Substitutions in a minibinder against a Bacteroidales ACT domain-containing protein

The target was an ACT domain-containing protein from a Bacteroidales bacterium.

Target sequence: MLHQISIFIENKPGTLHETLGIIKQENLQIVASSISDTAEYGIYRVITQDPQAAYEALKKHSLTMIMSEVLAISLVNVVGTAADTISLFTQEGLNIEYLYSFMWHQNGILIMRTNDQDKAMEIVRKHQLHCLESADLKF

Starting binder sequence: GPPQLIARRRGDEITIFDEDGNEIDVEFEPVSDDVLFFEYRGYRYPVLVQDAPAEVEYSIAPPSRVDDQ

The two are predicted to dock like this:
């Protein structure tokens, strides 16, 4: 799995830009990110190369943020579509809380968080899916 | 400015600690299943819930606001 940093933002003009400014100030490189928002707030989710160092650097700023584990599945050499890969998890009764994707070294990477990450890893092993870890995110 | 606090999640229970590490009593005002809010010393603190592991401690701070008048 990878470590993701989730950052609370207000749903107001300029708040995401301010958060991105802090990330730039700390010289952090974003590998992938996603934002989900409601009428009142958003959650900015980021994948960085060194999540522990990123978390410690960001901790110096007045942010509400958390680090958590997410499943990162490489779609390289996978037979079928991304939808076929996702169905492996939903057919086993997992709820996918959110997902997003990015390109890494010409490979599609699917980021997934489920209601049961241990069971998700069992499904990864059962179907011999390629799951990335932090060491795989070398620039 | 407002102090940065620590939230602790253990299962469905969330506990808040002040800047000195002392547990404080807060009243949560739920906005959604994803985030809780509470007021402390005149500031409104968001607490991430959905993204939090079942066993974790993490930093919380009031959001930056343009105007709240």

All structures and outcomes here were computed rather than measured, with each effect judged by comparing predicted interfaces.

The first mutant combined D34V and L48V in the binder and ranked worse than the starting design. Leu48, on a binder strand, had packed against target Ser6, Ile43, Thr64, Met65 and Ile66, whereas the shorter valine only grazed that patch. Val34 settled against target Tyr41, but binder Ser32 lost its hydrogen bond to the same ring. Either substitution could have been responsible.

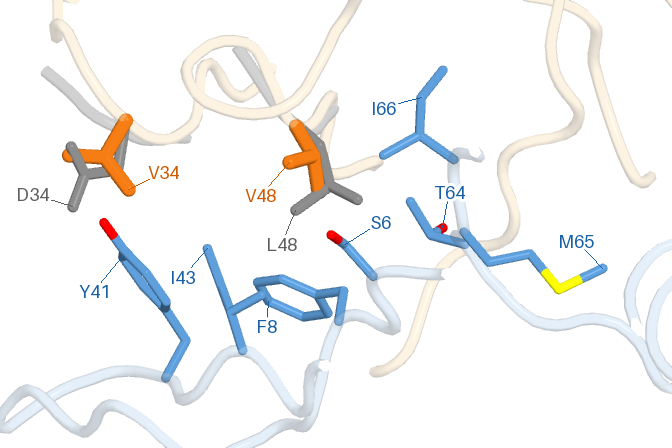
L48V and D34V near target Tyr41, Ile43 and Ile66, with old side chains in gray, new ones in orange and target residues in blue. Only one of the repeated predictions is pictured each time, with dashes for its possible hydrogen bonds; the text counts only contacts that most of the models share.

Q4R with Q50R was predicted to be tolerated, leaving the starting design as the running best. Binder Arg4 kept the hydrogen bonds that glutamine had made to the backbone of target Lys59 and His61. Arg50 lay against target Glu97, which Gln50 had only brushed, without any net benefit.

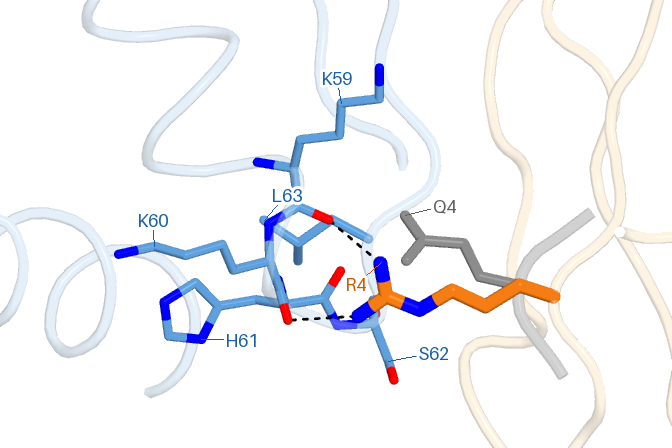
Q4R beside target Lys59, Lys60 and His61.

Y58L was disfavored by the calculation. Tyr58, on a binder strand, had rested on target Ile66, and with leucine there the binder could not be placed reliably. The broad aromatic ring may have offered support that leucine could not, although the uncertain structure left this open.

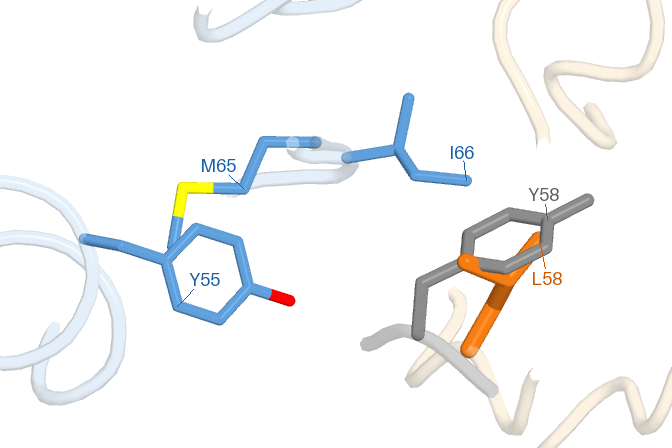
Y58L with target Tyr55, Met65 and Ile66.

With L48V alone, predicted affinity fell. Valine again made only glancing contact with target Ile43, Thr64 and Ile66, and a new hydrogen bond from binder Gln50 to target Arg45 did not compensate. Shortening this side chain was thus harmful by itself, probably because it left a largely nonpolar patch poorly covered.

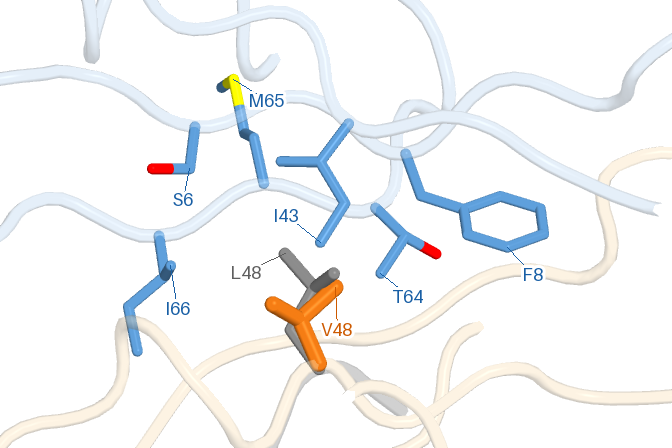
L48V among target Ser6, Phe8, Ile43 and Ile66.

R65K left the ranking essentially unchanged and was not kept. Neither side chain made a lasting contact with the target from this binder loop, and the positive charge was preserved.

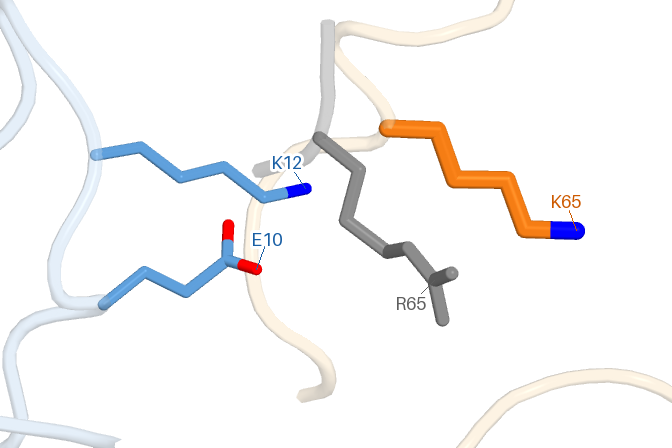
R65K near target Glu10 and Lys12.

The modelled interface improved with A61Q, which became the running best. Like alanine, Gln61 in the binder loop touched target Ser62 and hydrogen-bonded through its backbone to target Thr64. Packing on target Leu63 was lost, as was some packing by binder Leu48 and Pro53, so the contacts did not explain the gain.

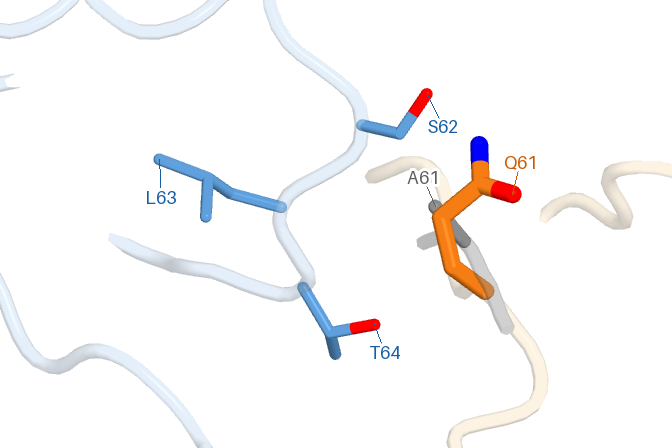
A61Q alongside target Ser62, Leu63 and Thr64.

R44S, made on the A61Q background, ranked about level with it and was set aside. Serine on this binder strand gave up the salt bridge from Arg44 to target Glu40, while packing appeared elsewhere, including binder Val31 on that glutamate. The salt bridge therefore seemed dispensable.

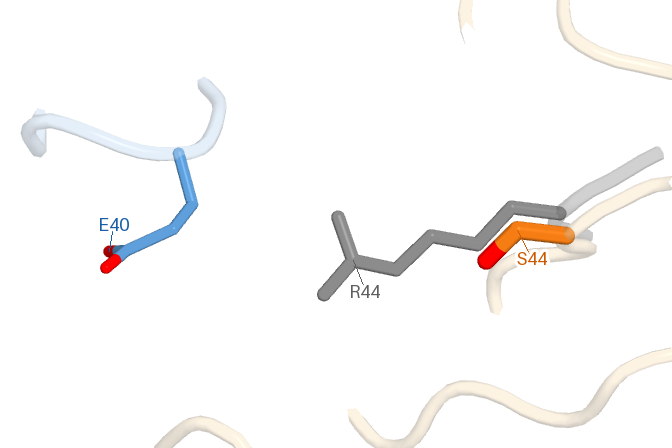
R44S and target Glu40.

P46H together with Y58I was predicted to be severely damaging. Binder Pro46 had sat against target Phe8 and Thr64, and binder Tyr58 against target Thr64 and Ile66, but the mutant gave no trustworthy arrangement of the complex. This echoed Y58L, although replacing the compact proline with a larger, polar histidine may also have mattered.

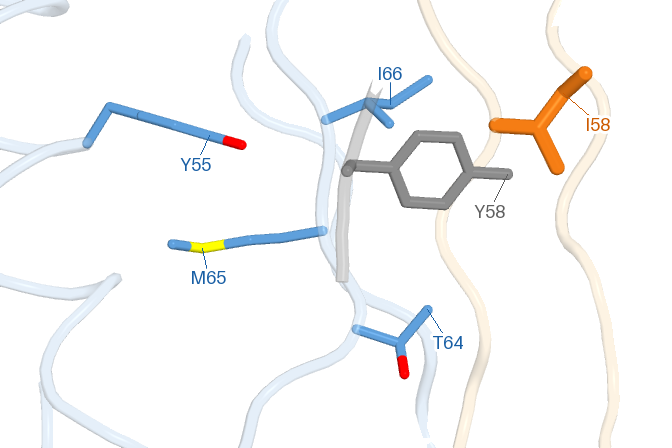
Y58I, with the mutant laid onto the earlier design's pose, near target Thr64, Met65 and Ile66.

P53E ranked far worse than the running best. Pro53, in a binder loop, had leaned on target Ser68. Glutamate formed a salt bridge with target Arg113 and a hydrogen bond to the backbone of target Glu69, but also approached that residue's negative charge. Repulsion, or the loss of proline's rigidity, may have outweighed the new polar contacts.

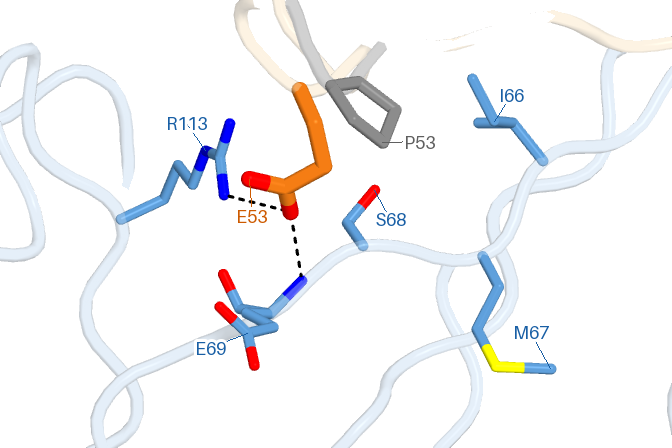
P53E with target Ser68, Glu69 and Arg113.

With R44E, the modelled interface deteriorated sharply. The salt bridge to target Glu40 disappeared, and binder Glu44 found no stable partner. Since serine had lost the same bridge harmlessly, the likelier problem was placing a negative charge near the target's glutamate.

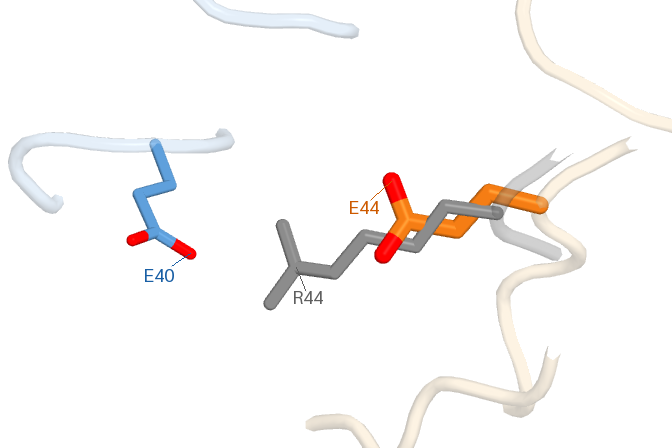
R44E and target Glu40.

Q61Y plus P63I was predicted to be advantageous, and both entered the running best. Binder Tyr61 retained the backbone hydrogen bond to target Thr64 and covered target Leu63 as well as Ser62. Binder Ile63 took over proline's contacts with target Phe8 and Glu10. Larger hydrophobic surfaces may have seated this loop better, but neither substitution was tested alone.

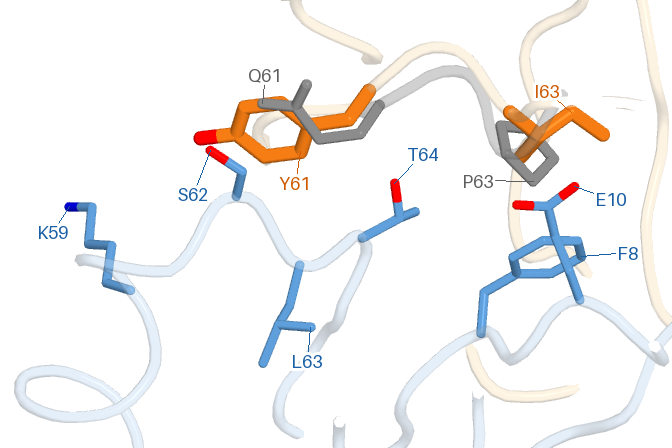
Q61Y and P63I near target Phe8, Glu10, Ser62 and Leu63.

The calculation was indifferent to L48F with V66I, and the pair was not carried forward. Binder Leu48 had been touching target Met65 and Ile66, and phenylalanine extended this to target Ser6, Ile7, Phe8, Ile43 and Thor64. Binder position 66 had no persistent contact in either form. The patch apparently had room for a ring, but wider contact did not mean a better rank.

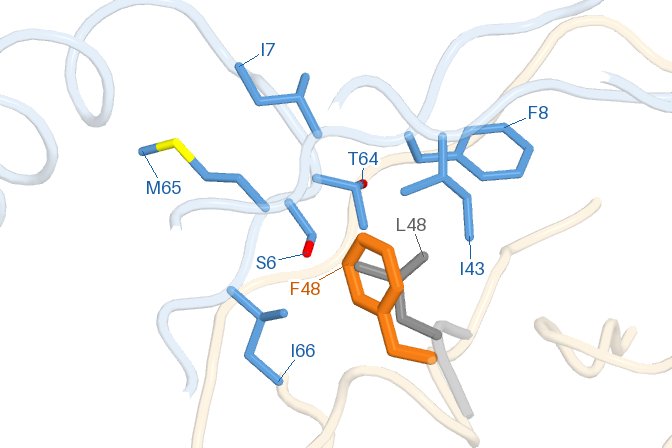
L48F among target Ser6, Phe8, Ile43, Met65 and Ile66.

Predicted affinity fell steeply with D51V. From its binder loop, Asp51 had hydrogen-bonded to target Ser6, formed a salt bridge with target Arg45 and made a backbone hydrogen bond to target Ser68. Valine lost all of these and made only a backbone hydrogen bond to target Arg113. Binder Asp34 paired with target Arg45 instead, without rescuing the mutant, which suggested that the carboxylate was needed specifically at position 51.

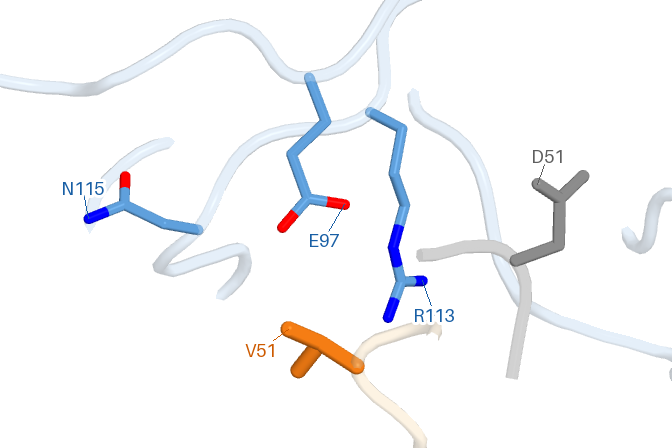
D51V, with the old binder laid onto the new pose, near target Glu97, Arg113 and Asn115.

F37I with Q50R was favored by the calculation and became the running best. On a binder strand, Ile37 kept phenylalanine's contact with target Tyr41 but not that with target Phe8. Binder Arg50 preserved glutamine's packing on target Glu97 and the hydrogen bond to its backbone, while leaving target Tyr98 and approaching the like charge of target Arg45. Binder Asp34 also gained a hydrogen bond to target Ser36 and packing on target Ile43. The earlier neutral result with Q50R hinted that F37I mattered, but the background and accompanying substitution differed, so the credit stayed with the pair.

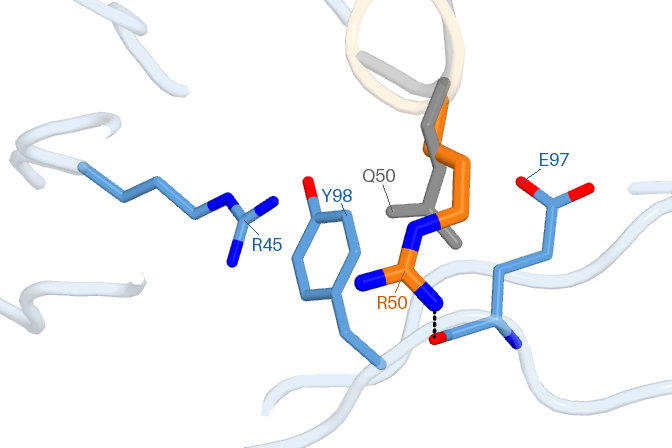
Q50R beside target Arg45, Glu97 and Tyr98.

D51N combined with A52Y ranked far worse, and no dependable binding geometry emerged. Binder Asp51 had still been engaging target Ser6, Arg45 and Ser68, while binder Ala52 had just skimmed target Ile66 and Arg113. Asparagine lacks the charge for a salt bridge, which fitted the D51V result, but the bulky tyrosine could also have disturbed the loop.

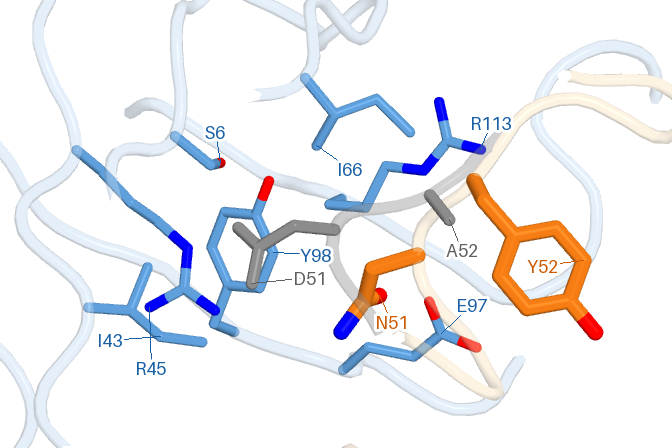
D51N and A52Y with target Ser6, Arg45, Ile66 and Arg113.

D34N with L48Y was predicted to be damaging. Binder Asn34 still contacted target Ser36 and Ile43, but the salt bridge to target Arg45 became a hydrogen bond. Where Leu48 had touched target Phe8 and Ile66, tyrosine packed more widely and hydrogen-bonded to the target backbone at Ser6, Phe8 and Thor64, while binder Tyr58 lost contact with that threonine. The lost charge or the cost of burying a hydroxyl may have been responsible.

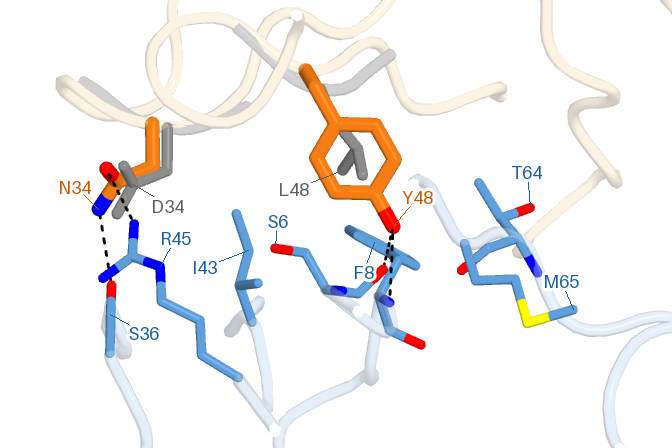
L48Y and D34N among target Ser6, Phe8, Ser36, Arg45 and Thor64.

The best design overall carried F37I, Q50R, A61Y (by way of glutamine) and P63I. It ranked far better than the starting design, and its interface was predicted with confidence.

Final binder sequence: GPPQLIARRRGDEITIFDEDGNEIDVEFEPVSDDVLIFEYRGYRYPVLVRDAPAEVEYSIYPISRVDDQ

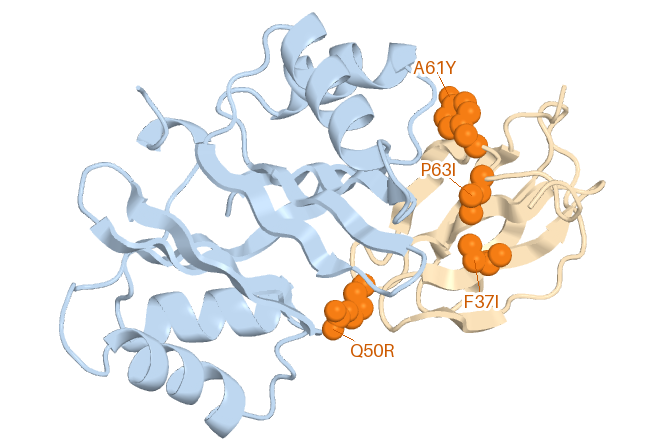
The whole final complex, with the target in pale blue, the binder in pale orange and side chains that differ from the start as orange spheres.

Taken together, the predictions favored a binder whose strands covered target Phe8, Tyr41, Ile43, Thr64 and Ile66 with largely nonpolar side chains. Binder Val31, Val35, Ile37, Pro46, Leu48, Tyr58 and Ile60 supplied that surface, with leucine or phenylalanine acceptable at position 48 and tyrosine preferred at 58. In the following loop, the favored pair was Tyr61 and Ile63, the former holding a backbone hydrogen bond to target Thor64. Among polar contacts, the calculation favored keeping binder Asp51 against target Ser6 and Arg45. The best design also had Asp34 on that arginine and Arg50, introduced together with Ile37, on target Glu97.

The predictions argued against shortening binder Leu48 to valine, replacing Tyr58 with an aliphatic residue, removing the charge of Asp51, placing glutamate at position 44 or 53, or combining Asn34 with Tyr48. Extra hydrogen bonds or broader packing did not by themselves ensure higher predicted affinity.